Scientist: How does a small helical protein grip a site where tyrosines and glycine-containing loops lie among many arginines? It has to cover rings and backbone while accommodating all that positive charge. The target is a putative 3-methyladenine DNA glycosylase from Armatimonadota.

The target sequence is MDGEELRKRLTLLPVEESAAMLLGARLVTPVGSCQIVEVEAYSGSQDPGSHAFRGETPRNRAMFGPSGHLYTYFVYGSSWMLNLTAGPAGVPAAILIRAAIPLDNLDAVRLNRPRAKSIRDLANGPGKICAAYGIGAAEYGLDALDPDSRVHILPDKQAREVIATPRIGLAVGKGHETPWRFVDAGAAQWASRRSLP

The starting minibinder, of 89 residues, is DESERRRLFESFTPQELFLLPDNIEFLKERLEDVREGPPSPENDAEIRRLESLIEQIREDAPVIIDRMRARGEISDESAEDLRREFSRR

Predicted structure:
Amino acid sequence: MDGEELRKRLTLLPVEESAAMLLGARLVTPVGSCQIVEVEAYSGSQDPGSHAFRGETPRNRAMFGPSGHLYTYFVYGSSWMLNLTAGPAGVPAAILIRAAIPLDNLDAVRLNRPRAKSIRDLANGPGKICAAYGIGAAEYGLDALDPDSRVHILPDKQAREVIATPRIGLAVGKGHETPWRFVDAGAAQWASRRSLP
Amino acid sequence: DESERRRLFESFTPQELFLLPDNIEFLKERLEDVREGPPSPENDAEIRRLESLIEQIREDAPVIIDRMRARGEISDESAEDLRREFSRR
Repeated sequence: MDGEELRKRLTLLPVEESAAMLLGARLVTPVGSCQIVEVEAYSGSQDPGSHAFRGETPRNRAMFGPSGHLYTYFVYGSSWMLNLTAGPAGVPAAILIRAAIPLDNLDAVRLNRPRAKSIRDLANGPGKICAAYGIGAAEYGLDALDPDSRVHILPDKQAREVIATPRIGLAVGKGHETPWRFVDAGAAQWASRRSLP
Repeated sequence: DESERRRLFESFTPQELFLLPDNIEFLKERLEDVREGPPSPENDAEIRRLESLIEQIREDAPVIIDRMRARGEISDESAEDLRREFSRR
């Protein structure tokens, strides 16, 4: 599967189906590359957990745009979150990248994460990925499926065995019975730590 | 700035709320790392900053959760699960 085919699927499929296709894909940045192992899906106005639930704002405008673009935001004084947009333009959806395996240039990645205790600890959380790879406000809106973008995603050609669970922080009983968090089963030890059920 | 904090707090979304546990975990790991490093004025200031931010989030989260529950933006079950997370230290 190439980037054009991935964009088509991100646009046409429900976000919970297209999100799992990011597992095993390579996130390429100027700092280095990493393999995506955990994601979470967010749909639009029907998903109370989504930024788009109350409609479009300047912050979430990317969710309403074309699929395959980066959507970044800073959470309450703490860290940046990296998302890939999904759904057709006008239909908001996003896929949060929650954990990744660093693949190369580890000395540079460690400089951005100087107190990480192990390679596993470099990028096994959504804030950790952004810290490790220098992702923030400047990456907002980049076309992540254009290999000329300085931050882009190279699709995986292999099917991955997927562990599908409810999103972190959602309780059973409000549409969350549909799994929205996806982990590459063959790389589950690289997934984020869970501090909430 | 208290005014900026209050405005950000009032604009909070459920998506951001559900990320706070990950963010607190990230902040706690950084706090532990700075505490294990050599003493310095810079590290002492960072420890105080991180401790203050973690406490601020712990204080604000129950208020945000209760507001979102009251508005129907999150389920009662989700609100209870999140409140349990922020009642731990």

Colleague: The structures and binding effects we discuss are all computed, not measured. The binder starts with its second helix across the site, while its first and third helices help surround target Tyr76.

Scientist: What happens with leucine 20 to valine and leucine 82 to arginine? Binder Leu20 rests against target Tyr76, and Leu82 has no lasting contact.

Colleague: The pair is predicted to impair binding. Val20 loses the tyrosine, and Arg82 only grazes target Gly169. Valine may be too short to reach the ring.

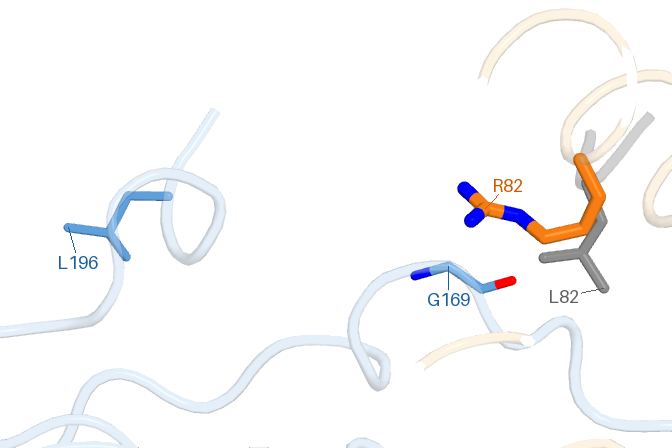
Leucine 82 to arginine, with the old side chain gray, the new one orange, and target Gly169 and Leu196 blue. Only one of the repeated predictions is pictured each time, with dashes for its possible hydrogen bonds; the text counts only contacts that most of the models share.

Scientist: What about phenylalanine 12 to valine with leucine 53 to isoleucine? The first meets target Tyr76 from a loop, the second target Gly77 from the third helix.

Colleague: This variant is predicted to improve binding and becomes the running best. Val12 keeps the tyrosine contact, Ile53 brushes both target residues, and binder Ile64 joins in against the ring. Binder Phe18 and Asp22 gain contacts with target Arg194. The helices may settle more snugly, though neither mutation can take sole credit.

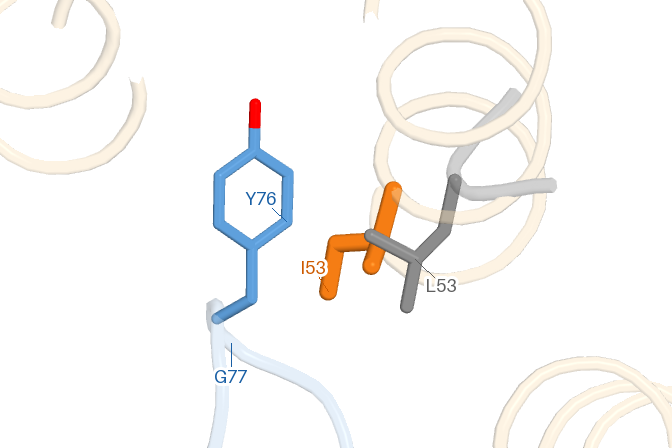
Leucine 53 to isoleucine, with target Tyr76 and Gly77.

Scientist: Take glutamate 29 to glutamine and glutamate 36 to lysine, in the second helix. These glutamates form salt bridges with target Arg113 and Arg115, respectively, though Glu29 also lies near target Asp121.

Colleague: They are predicted to impair binding severely, and the binder cannot be placed reliably. Losing two bridges and facing an arginine with lysine probably outweighs any relief from the aspartate's repulsion.

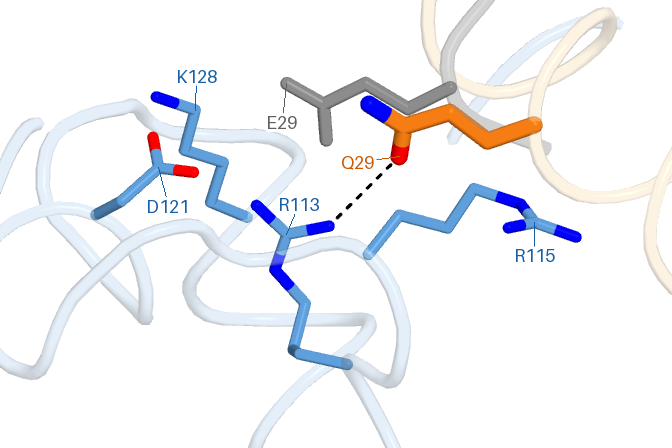
Glutamate 29 to glutamine, with target Arg113, Arg115, Asp121 and Lys128.

Scientist: In that helix, binder Leu19 touches target Met81, and Leu20 target Tyr76. How do leucine 19 to isoleucine and leucine 20 to proline fare?

Colleague: A large impairment of binding is predicted. The binder shifts, leaving Ile19 against target Val75 and Tyr76, and Pro20 just reaching target Arg98. Proline lacks the backbone hydrogen that helices use for bonding, so it may distort this stretch.

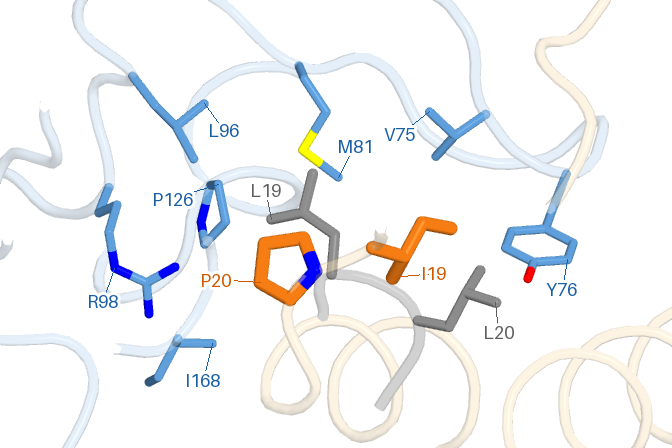
Leucine 19 to isoleucine and leucine 20 to proline, with target Val75, Tyr76, Met81 and Arg98.

Scientist: And glutamate 16 to lysine with isoleucine 74 to methionine? Binder Glu16 bridges to target Arg59, hydrogen-bonds to His51 and touches Val75, while Ile74, in a binder loop, skims target Gly169.

Colleague: These are predicted to impair binding greatly, with no dependable placement on the target. Charge reversal is the likely cause, since lysine would repel the arginine that glutamate attracts.

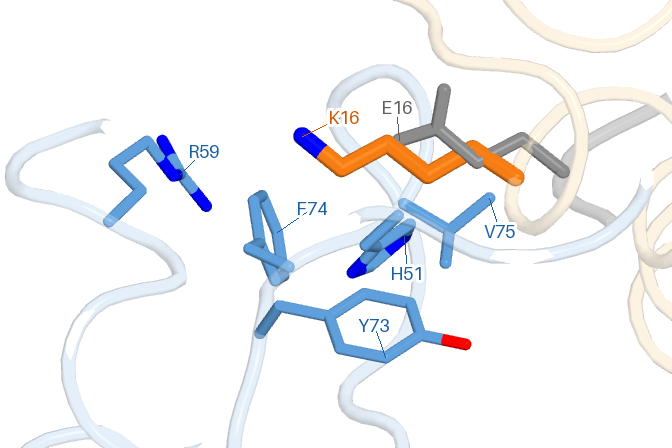
Glutamate 16 to lysine, with target His51, Arg59, Tyr73 and Val75.

Scientist: Consider aspartate 22 to threonine, glutamate 32 to arginine and glutamate 73 to lysine. The aspartate pairs with target Arg98 and Arg194, and the glutamates lightly touch target Arg115 and Pro48, respectively.

Colleague: Binding is predicted to be heavily impaired, and the arrangement of the complex is uncertain. Removing three acids while adding two bases plausibly makes the binder a poor match for so many arginines.

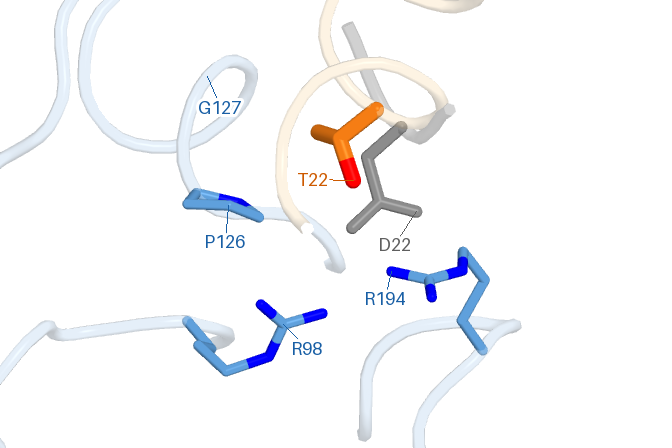
Aspartate 22 to threonine, overlaid on the earlier design's pose, with target Arg98, Pro126, Gly127 and Arg194.

Scientist: What of valine 12 to tryptophan, leucine 20 to tyrosine and glutamate 32 to tyrosine? The first two positions contact target Tyr76, and the third grazes target Arg115.

Colleague: The combination is predicted to impair binding. Trp12 keeps its partner and Tyr32 lies against the arginine, but Tyr20 has no stable contact. Binder Asp60 loses its hydrogen bond to target Tyr76, and binder Glu36 its salt bridge. Larger rings may fit poorly around the target tyrosine.

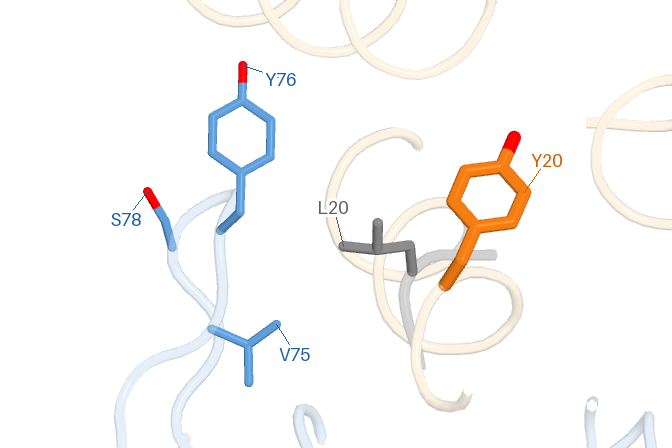
Leucine 20 to tyrosine, with target Val75, Tyr76 and Ser78.

Scientist: Suppose we have leucine 27 to phenylalanine, glutamate 36 to glutamine and aspartate 60 to proline. The leucine touches target Ser78, the glutamate pairs with target Arg115, and the aspartate hydrogen-bonds to target Tyr76.

Colleague: That is predicted to impair binding sharply, leaving no trustworthy pose. Proline could disrupt the third helix, two negative charges disappear, and phenylalanine might crowd the serine. Their shares cannot be separated.

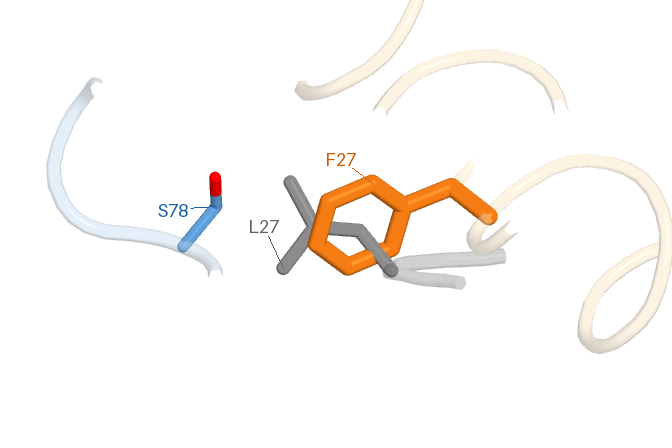
Leucine 27 to phenylalanine, with target Ser78.

Scientist: The binder's own Ser78, in its fourth helix, hydrogen-bonds to the backbone of target Gly169, which binder Ile74 brushes. What follows from isoleucine 74 to asparagine and serine 78 to histidine?

Colleague: The prediction is impaired binding. Both new residues meet target Ala171 instead, the asparagine only faintly, and binder Asp22 loses its bridge to target Arg98. A small hydroxyl probably fits against this loop more easily than a ring.

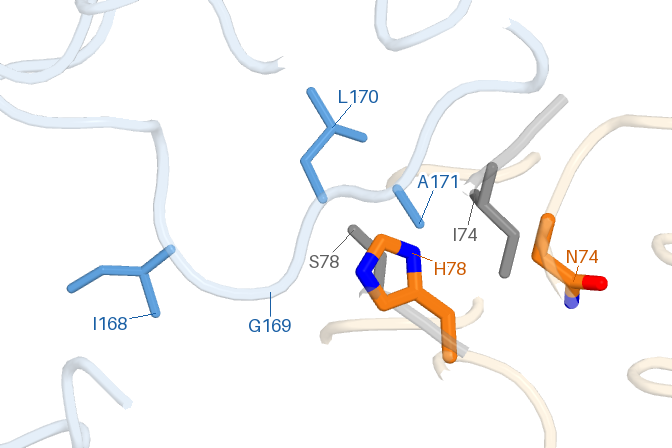
Serine 78 to histidine and isoleucine 74 to asparagine, with target Ile168, Gly169, Leu170 and Ala171.

Scientist: How about glutamine 15 to leucine with asparagine 23 to glutamine? In the second helix, Gln15 touches target Tyr42 and hydrogen-bonds to target Tyr73, while Asn23 bonds to target Ser78 and Ser79.

Colleague: Together they are predicted to impair binding. Gln23 keeps both serine bonds, and Leu15 lies against target Tyr42, His51 and Tyr73, with a backbone bond to Gly49. The lost tyrosine hydrogen bond may matter, as may binder Ile64 leaving target Tyr76, but the contacts offer no clear explanation.

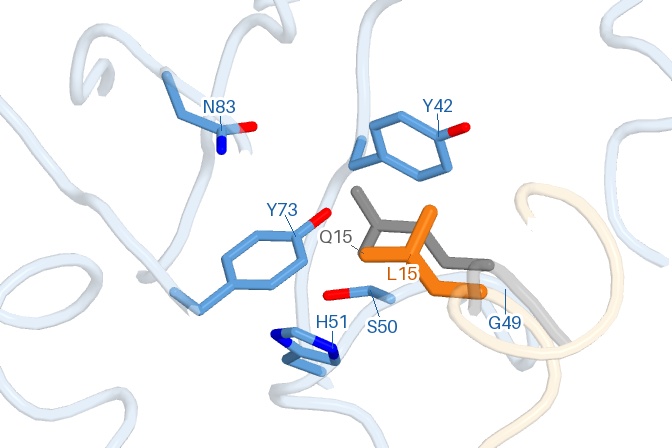
Glutamine 15 to leucine, with target Tyr42, Gly49, His51 and Tyr73.

Scientist: What comes of leucine 19 to asparagine and phenylalanine 26 to leucine? Binder Leu19 rests on target Met81, and Phe26 on target Ser79, Lys128 and Ala131.

Colleague: They are predicted to improve binding, so both join the running best. The binder repositions, with Asn19 against target Met81 and Pro126, and Leu26 against target Arg113, Gly127, Lys128 and Ala131. Less bulk at 26 and a polar group at 19 may allow a better seating, though either could dominate.

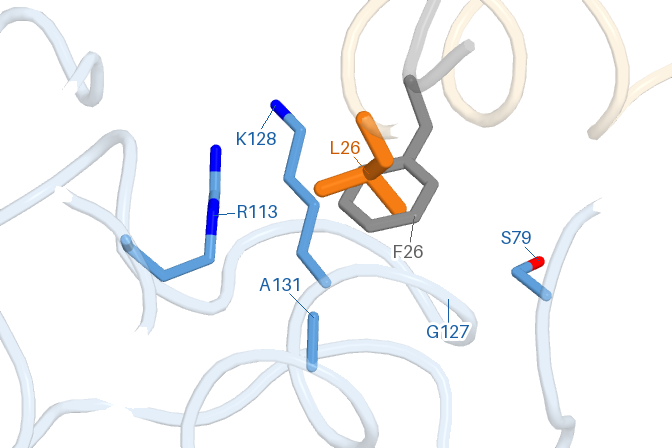
Phenylalanine 26 to leucine, with target Ser79, Arg113, Gly127, Lys128 and Ala131.

Scientist: From there, what about phenylalanine 18 to valine and methionine 68 to arginine? The ring covers target Ile168 and Gly169, whereas the methionine, in the third helix, has no regular target partner.

Colleague: This pair is predicted to impair binding. Val18 retains target Ile168 and makes a backbone hydrogen bond with target Arg193, while Arg68 finds no partner. Binder Asp60 and Ile64 lose packing against target Tyr76, so the arginine may unsettle their helix.

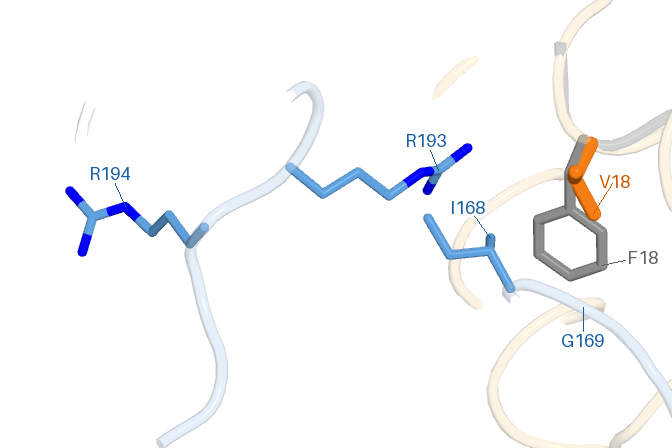
Phenylalanine 18 to valine, with target Ile168, Gly169, Arg193 and Arg194.

Scientist: And leucine 20 to tyrosine, glutamate 36 to isoleucine and aspartate 60 to asparagine? Binder Leu20 and Asp60 both hold target Tyr76, while Glu36 now lacks a persistent contact.

Colleague: Impaired binding is predicted. None of the new residues steadily engages the target, and binder Val12 also loses the tyrosine. Uncovering that ring seems the likeliest cost.

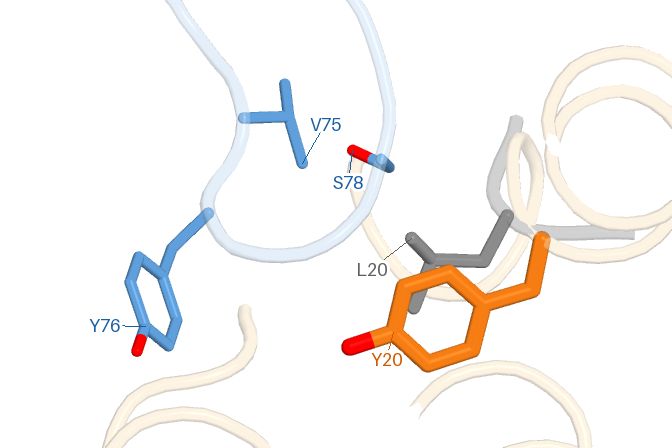
Leucine 20 to tyrosine, with target Val75, Tyr76 and Ser78.

Scientist: Take leucine 8 to arginine, glutamine 15 to serine and phenylalanine 18 to valine. Leu8, in the first helix, touches target Tyr76, Gln15 meets target Tyr73 and Leu96, and Phe18 covers target Ile168 and Gly169.

Colleague: This variant is predicted to improve binding, and all three mutations carry forward. Arg8 still lies against the tyrosine, Ser15 touches target Tyr42, and Val18 meets target Gly169 and makes a backbone hydrogen bond with target Arg194. Binder Asn19 gains a hydrogen bond to target Arg98. Smaller side chains may let the helix sit closer, but Val18 also appears in a losing variant, so context seems to matter.

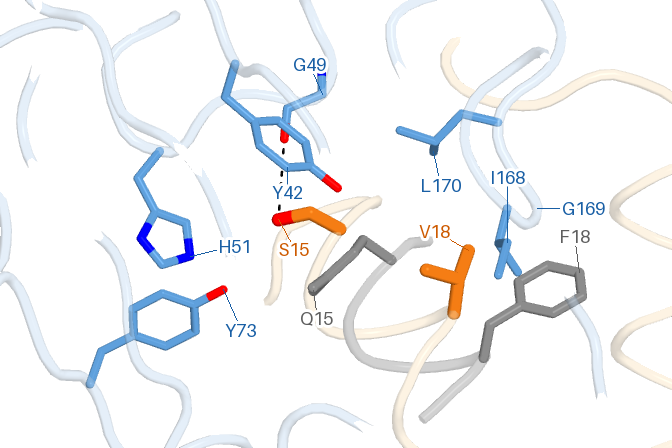
Glutamine 15 to serine and phenylalanine 18 to valine, with target Tyr42, Tyr73, Ile168 and Gly169.

Scientist: What about glutamine 56 to methionine with methionine 68 to arginine? Neither third-helix residue consistently reaches the target.

Colleague: The two are predicted to impair binding. Met56 reaches target Tyr76 and Arg68 stays unengaged, while binder Leu20 loses target Val75 and binder Glu73 its bridge to target Arg54. Arg68 may again disturb things indirectly.

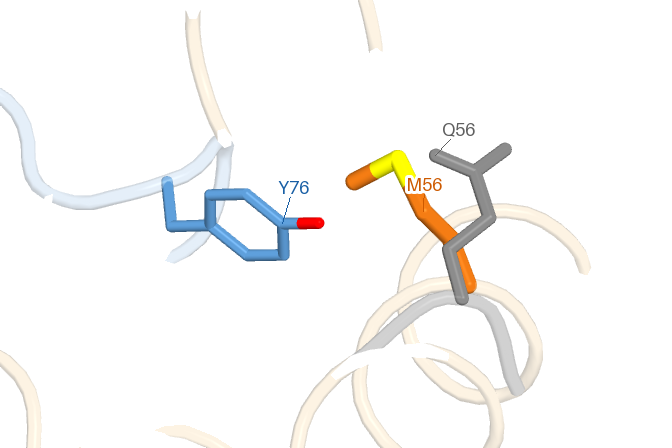
Glutamine 56 to methionine, with target Tyr76.

Scientist: How do serine 15 to arginine and leucine 27 to isoleucine compare? The serine touches target Tyr42, and the leucine target Ser78.

Colleague: Binding is predicted to be impaired. Yet Ile27 keeps its partner, and Arg15 adds hydrogen bonds to target Tyr73 and Asn83, so the contacts do not explain it. Taking a charged group out of water may cost more than those bonds repay.

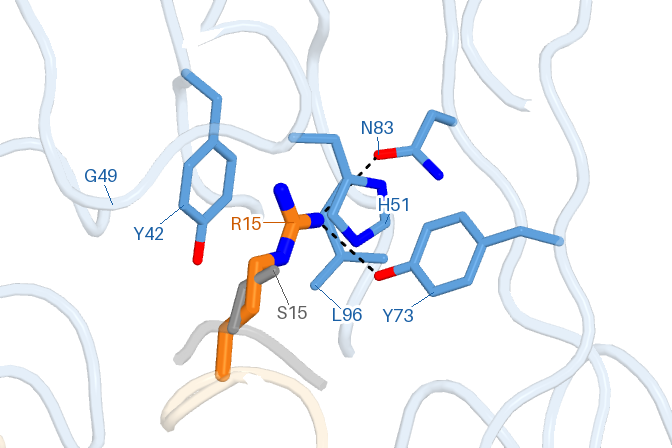
Serine 15 to arginine, with target Tyr42, His51, Tyr73 and Asn83.

Scientist: And methionine 68 to arginine with serine 78 to glutamate? The methionine has no settled target contact, and the serine bonds to the backbone of target Gly169.

Colleague: These mutations are predicted to impair binding. Glu78 trades that bond for a salt bridge with target Arg194, and Arg68 remains unpartnered. Binder Thr13 and Glu16 lose packing on target His51, and binder Ser15 leaves target Tyr42. The new bridge may not make up for those losses.

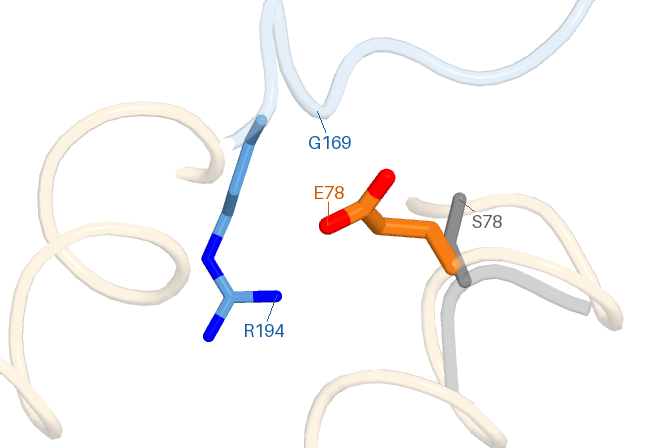
Serine 78 to glutamate, with the old binder overlaid on the new pose beside target Gly169 and Arg194.

Scientist: Which design comes out best overall?

Colleague: It combines leucine 8 to arginine, phenylalanine 12 to valine, glutamine 15 to serine, phenylalanine 18 to valine, leucine 19 to asparagine, phenylalanine 26 to leucine and leucine 53 to isoleucine. Together they are predicted to improve binding greatly over the start, with a confidently modelled interface.

Its sequence is DESERRRRFESVTPSELVNLPDNIELLKERLEDVREGPPSPENDAEIRRLESIIEQIREDAPVIIDRMRARGEISDESAEDLRREFSRR

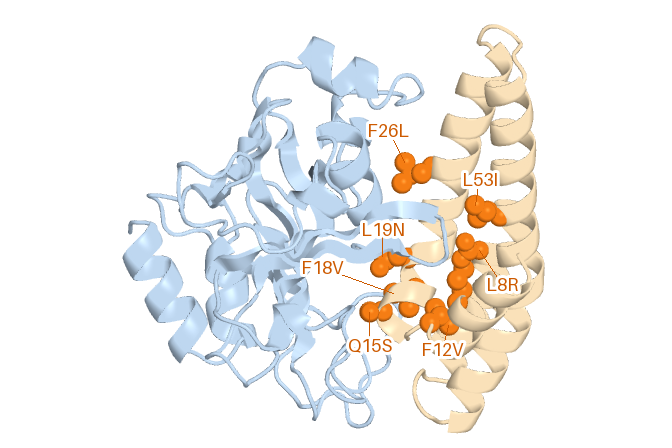
The whole final complex, with the target pale blue, the binder pale orange, and side chains that differ from the start as orange spheres.

Scientist: So what does this target want from a binder?

Colleague: The predictions favor enclosing target Tyr76 with aliphatic side chains at binder positions 12, 20, 57 and 64, joined by Arg8 and a hydrogen bond from Asp60. They also favor acids facing arginines: binder Glu16 at target Arg59, Glu29 at target Arg113, and Asp33 and Glu36 at target Arg115. Elsewhere on the binder, they prefer compact residues at 15 and 18 in combination, hydrogen-bonding asparagines at 19 and 23, leucine at 26 and serine at 78.

They disfavor turning interface acids into bases, putting proline into the contacting helices, replacing Leu20 and, more tentatively, placing arginine at 68. Every variant changes several residues, so these preferences are inferred from combinations.